The target is a NUDIX domain-containing protein from Bacillaceae.

Target sequence: MYVICVQNGKLIVINKNVGRYINRYDLPRVSLEDRESLAVALKREFLVETGFNVEIIKNIGITEFMLATDWRGLTDVHHVAVFYLVKQISGGLIVPEQFEGQDSLGAVWVSEKEISSGKASPLVLKAFEWIKTNGLGLEGNYYSKWKVVKSEKE

Starting minibinder: ENPLTPTIVRIKANITGDYATVTIIFELNVKSISSLTREDKLDLAELAEVVSRAVKRDFFGSNSKRSVDYDLDIFPKDGKVYLLIDPDIYRR

Modelled complex:
Amino acid sequence: MYVICVQNGKLIVINKNVGRYINRYDLPRVSLEDRESLAVALKREFLVETGFNVEIIKNIGITEFMLATDWRGLTDVHHVAVFYLVKQISGGLIVPEQFEGQDSLGAVWVSEKEISSGKASPLVLKAFEWIKTNGLGLEGNYYSKWKVVKSEKE
Amino acid sequence: ENPLTPTIVRIKANITGDYATVTIIFELNVKSISSLTREDKLDLAELAEVVSRAVKRDFFGSNSKRSVDYDLDIFPKDGKVYLLIDPDIYRR
């Protein structure tokens, strides 16, 4: 599940260091620990990844991204994502601790003008689209030529 | 056929010290991806959470200080529909 945090027309994103969205901006996501409610897990994880204390505003819902790519030998993958809207209460951007399994190199504010499918995941693009449509439901997007950005040689 | 009847068809794990990656694939009892409702996808998201927590407990025990996150993917293959869950289990 993923988090949308917007202020002054800018979105919080992370620099992704693994997976099909490697070397792109992606949305912060929530990791789970034992005996945690969703609200506790989201607030804890967002603080760790960004330095922000946040209030959960609502569950926006679920959507999917149809990726026509040769990802893991699969050609028609539907990436399913659940989205939450939050607002920043306090705090400021930090450099998160790096450890094995940490998927973020850090959080930054970005505007939509800085974003394209080559620089950002479909989730970031959908977040800006959703914000502009003022909370109308999320609809699936089709990406007919999704390319994974390889790190060191690209 | 309803409800969805997810059946495990593949599990693969790679464990390195305090980090594990797991791939779990389920076959779904549905005719096509287009037949999945929004409610069905929410139910699959809940399943993914339950399965990912169970995988963490199975590999590292209950009440560990480890976190798990996961990707949730649905894909068609050979006239069947599959659910893919990728739990990553790590320590902060």

Every structure and outcome here comes from computer prediction, and none is a laboratory measurement.

What happens if the binder takes T16W, I33S and S67K together? It is predicted to bind far worse, with no reliable placement on the target. At the start, strand residue T16 grazes target E100, loop residue I33 rests against target H78, and strand residue S67 hydrogen-bonds to target E33. Added bulk or lost packing could be responsible, but the three effects cannot be separated.

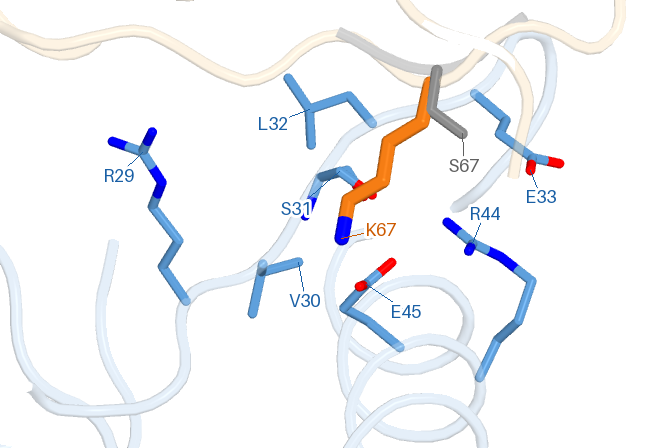
S67K near target S31, L32 and E33, overlaid on the starting pose, with the old side chain gray, the new one orange and target residues blue. Only one of the repeated predictions is pictured each time, with dashes for its possible hydrogen bonds; the discussion ignores those that don't recur across predictions.

How do E49L, S67T and I74Q fare? This variant is a much poorer predicted binder. Originally, E49 in the binder's first helix touches target L32, while I74 in its third strand pairs backbones with target H78 and leans on target V80. Polar glutamine may suit that valine badly, though the new pose is too uncertain to tell.

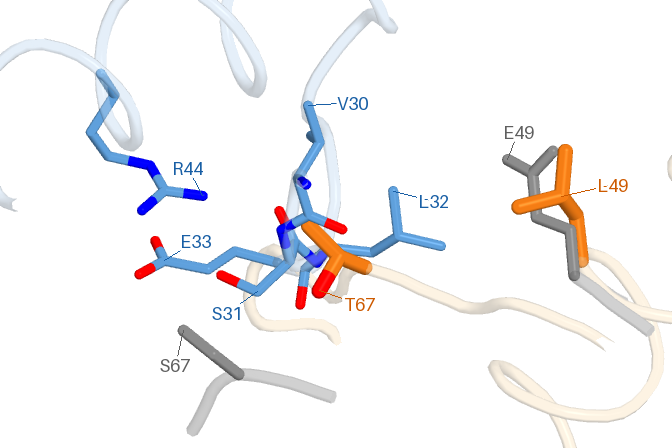
S67T and E49L beside target S31, L32 and E33, overlaid on the starting pose.

What about R92H alone? The variant is predicted to bind worse, and its pose becomes uncertain. The binder's terminal arginine forms a salt bridge with target E45 and lies against target V48 and F99, despite the like charge of target R44 nearby. Shorter and mostly neutral, histidine probably cannot offer the same reach and charge.

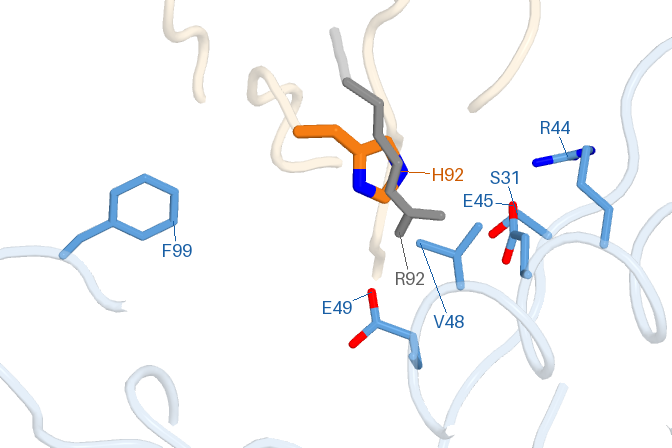
R92H with target R44, E45, V48 and F99.

And R92F, combined with R53K and S64Y? Predicted binding is far worse, and no dependable pose emerges. The binder's helical R53 touches target L32 and hydrogen-bonds to the backbone of target E33, while its loop residue S64 only brushes target D34. Phenylalanine cannot make the salt bridge to target E45, which fits the histidine result, but the other mutations may contribute.

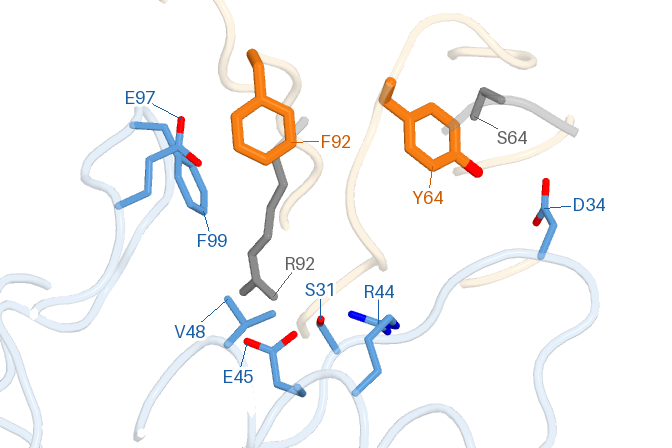
R92F and S64Y with target D34, E45 and F99, overlaid on the starting pose.

Where do Y19N and D69S take the design? They yield a far poorer predicted binder with no settled position. In the binder's second strand, Y19 covers target E100 and G101. In its third, D69 touches target S31 and forms a salt bridge with target R29, but sits near the like-charged target D103. An aromatic ring and a charge go at once, so this variant cannot say which matters.

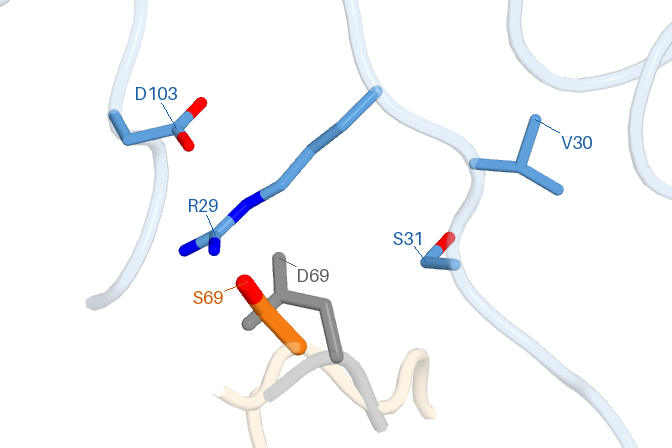
D69S with target R29, S31 and D103, overlaid on the starting pose.

What does L72V do? It makes a better predicted binder and becomes the current lead. Like leucine, valine in the binder's third strand shares backbone hydrogen bonds with target V80 and nestles against its side chain. Elsewhere, binder K41 gains packing with target E64. The local contacts do not explain the gain, though valine's preference for strands may help.

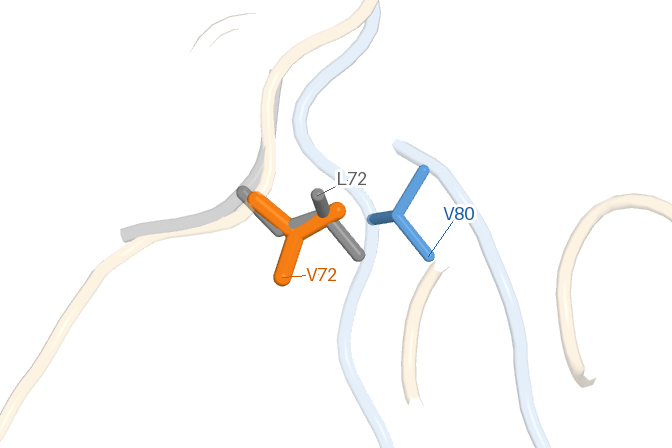
L72V beside target V80.

With V72 in place, does A45S matter? Predicted binding stays about the same, so the current lead stands. Alanine and serine at this helix position both barely reach target I62 and V82, and the added hydroxyl apparently has little to do.

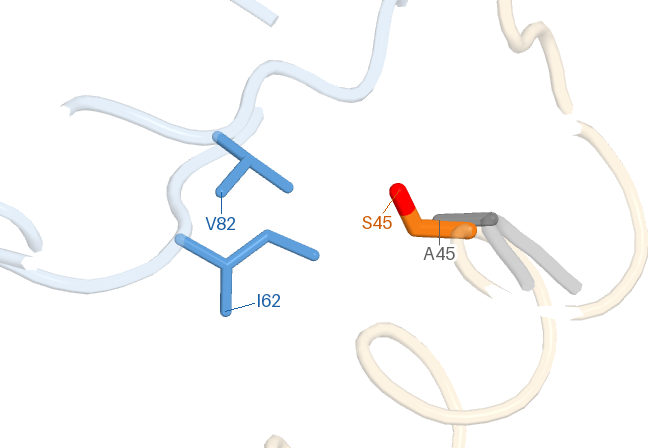
A45S near target I62 and V82.

How does the current lead respond to K56R and I74Y? It is predicted to bind much worse and loses any trustworthy pose. Arginine retains the charge that binder K56 uses to pair with target D34, whereas tyrosine is much bulkier than the isoleucine beside target V80. Crowding there is plausible, but neither mutation is tested alone.

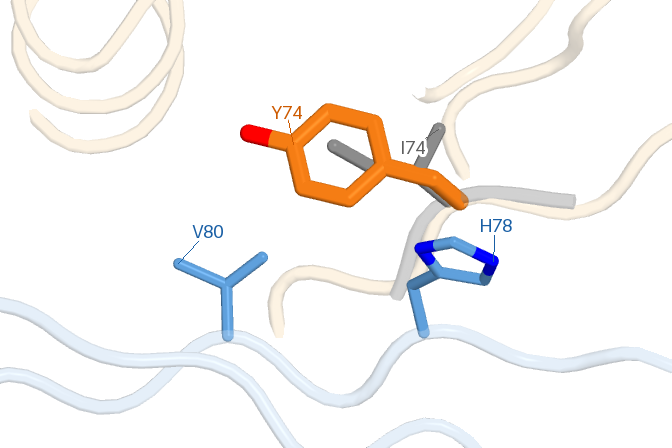
I74Y with target H78 and V80, overlaid on the current lead's pose.

What comes of L42K with F75V? The result is a far poorer predicted binder. Helical L42 lies against target I62, which lysine scarcely reaches, while valine at strand position 75 keeps the contact with target L74 and adds target V77. The pose shifts, and although some new contacts form, binder Y19 leaves target E100 and G101. A charge facing hydrophobic I62 may be the trouble, though the smaller residue at 75 could share the blame.

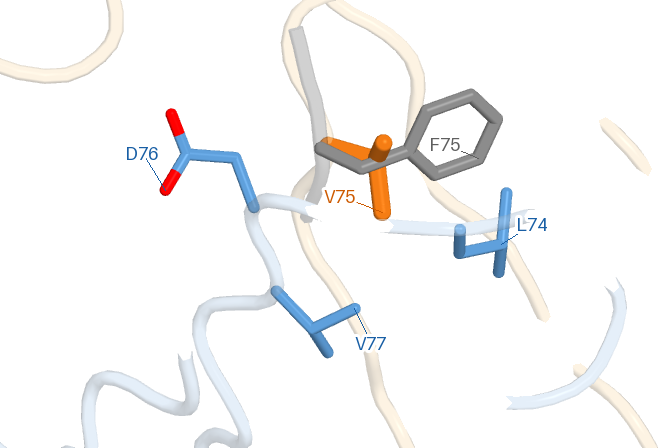
F75V with target L74, D76 and V77.

Suppose the mutations are V72T and Y90R? This variant is predicted to bind worse. Threonine preserves the backbone pairing and packing with target V80, although it brings a polar group. Binder strand residue Y90 hydrogen-bonds to target S31 and rests on target F99, whereas arginine touches target G101 instead. Neighboring contacts rearrange, and binder K56 loses its bridge to target D34. The missing ring is a reasonable suspect, but an unproven one.

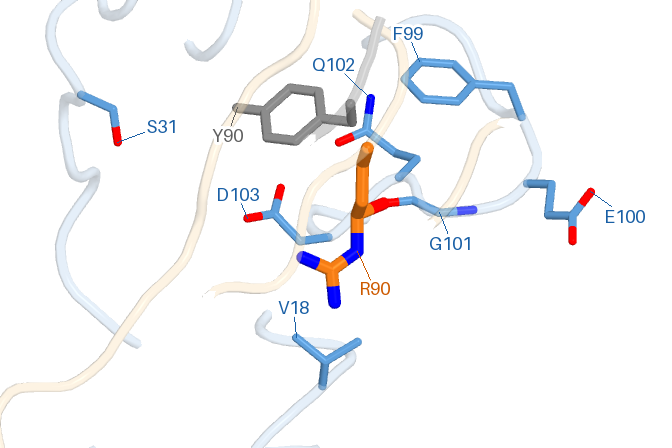
Y90R with target S31, F99 and G101.

What if Y90I comes with K56Y and S64A? Predicted binding is much worse, with no credible pose. Isoleucine lacks the hydroxyl that reaches target S31, tyrosine cannot reproduce the salt bridge to target D34, and S64 hardly touches the target to begin with. Both variants that replace Y90 fare poorly, which suggests it matters without isolating it.

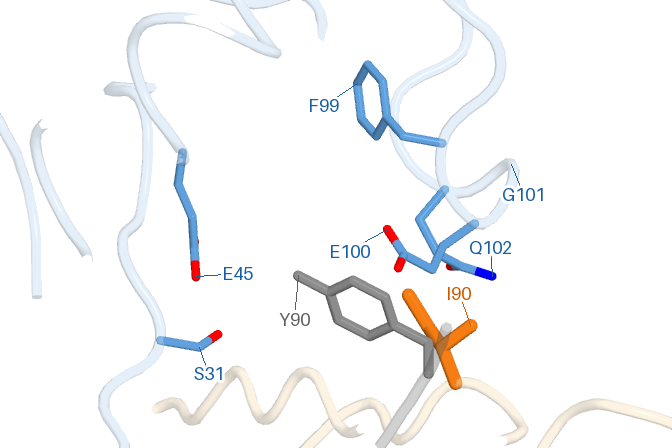
Y90I with target S31, F99 and G101.

How do I33L and V72N work out? Together they give a far poorer predicted binder whose placement is unclear. Leucine reshapes the side chain next to target H78, and asparagine puts a polar, less strand-friendly residue beside target V80. Like the threonine variant, this is consistent with position 72 preferring a hydrophobic residue, although again there is a second mutation.

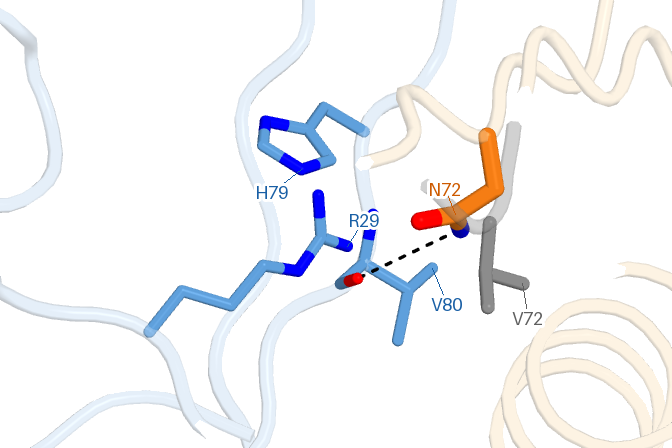
V72N with target R29, H79 and V80.

What happens when D69S is paired with L42W? The variant is predicted to bind better, and both mutations enter the current lead. Tryptophan extends the helix's contact from target I62 to G61 and V82, plausibly covering more nonpolar surface. Serine trades the salt bridge with target R29 for a hydrogen bond, still touches target S31, and removes the like charge near target D103. Binder R38 loses a hydrogen bond to the backbone of target I62. Neither mutation earns sole credit, but since S69 is tolerated here, Y19N becomes the likelier cause of the earlier setback.

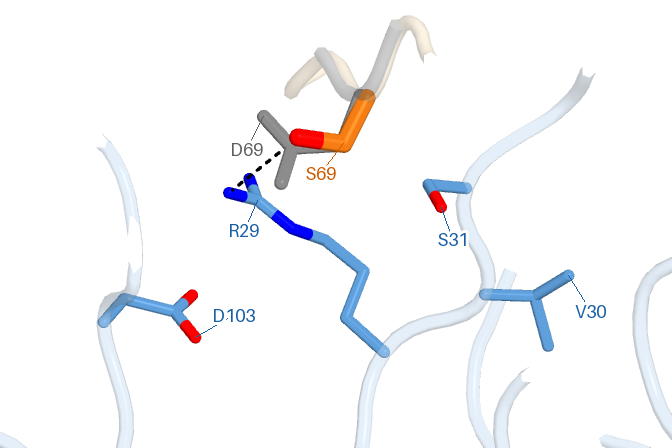
D69S with target R29, S31 and D103.

What about D73I, in the same strand as S69? It leaves a much poorer predicted binder, without a well-defined pose. Binder D73 forms a salt bridge with target R20 and touches target V77. Isoleucine might suit the valine but cannot pair with the arginine, so this charge appears important.

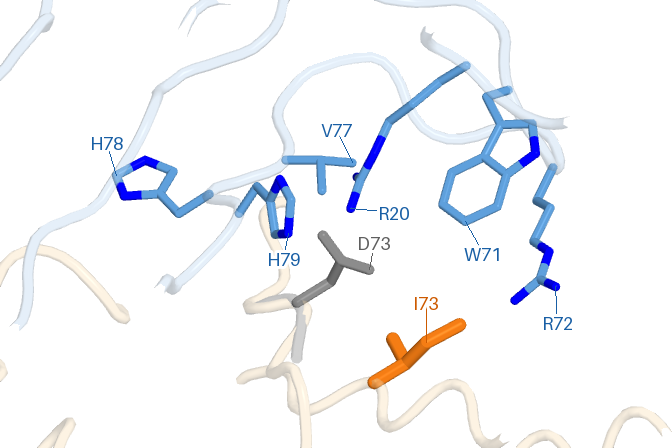
D73I with target R20 and V77, overlaid on the current lead's pose.

And D73E, alongside V68Q and F75N? This variant is predicted to bind far worse, and its position is unresolved. All three sit in the binder's third strand, where V68 pairs backbones with target L32 and F75 contacts target L74 and V77. Glutamate keeps the charge at 73 but lengthens the side chain. Either that extra reach or the loss of two hydrophobic, strand-favoring residues could be at fault.

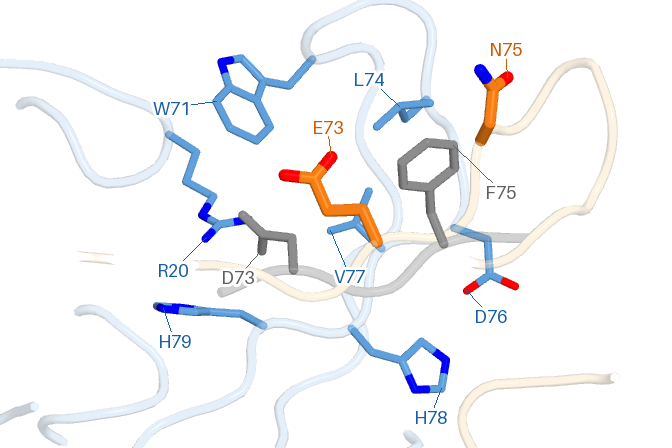
D73E and F75N with target R20, L74 and V77, overlaid on the current lead's pose.

What do K41L, K56L and R66Y bring? They make a better predicted binder, which takes over as the current lead. In the helix, L41 gives up the salt bridge with target E64 but fits against target I62, E64 and V80. L56 lies along target E33 and D34, while binder R57 takes over the bridge to D34. Strand residue 66 remains at the fringe. Binder W42 now reaches target N59 and binder R38 hydrogen-bonds to the backbone of target L136, while binder N63 and S67 lose hydrogen bonds. Broader packing may outweigh those losses, though no mutation is isolated.

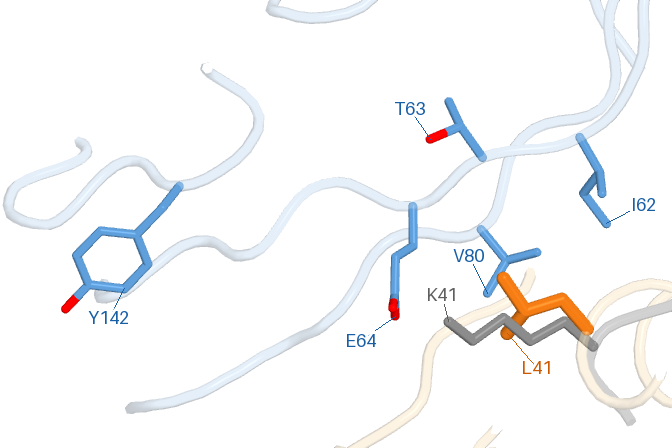
K41L with target I62, E64 and V80.

That variant is the best overall. Carrying K41L, L42W, K56L, R66Y, D69S and L72V, it has a confidently modelled interface and is predicted to bind far better than the starting design.

Final sequence: ENPLTPTIVRIKANITGDYATVTIIFELNVKSISSLTREDLWDLAELAEVVSRAVLRDFFGSNSKYSVSYDVDIFPKDGKVYLLIDPDIYRR

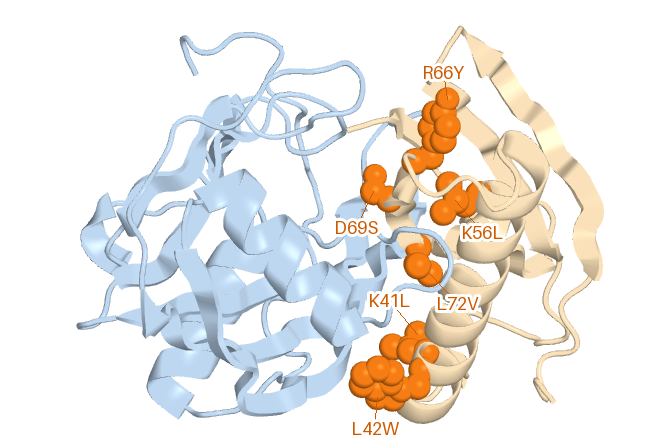
The final complex, with the target pale blue, the binder pale orange and the side chains that differ from the start as orange spheres.

So what does this target want? The predictions favor a binder strand that pairs backbones with target L32, V80 and H78 through positions 68, 72 and 74, with compact hydrophobic side chains, particularly valine at 72. Along that strand, binder D71 and D73 meet target R20, and D71 also meets target R29, while a neutral serine suffices at 69. On the helix, the favored design sets leucine at 41 and tryptophan at 42 against the patch around target I62, V80 and V82, with R57 paired to target D34. It keeps the tyrosines at 19 and 90 against the target's F99–G101 loop.

The clearest things to avoid, judging from single mutations, are a hydrophobic replacement for D73 and histidine in place of R92. More tentatively, because the evidence comes from combined mutations, the predictions disfavor a charge at 42, polar residues at 72, polar or bulky ones at 74, and the loss of the tyrosine at 19 or 90.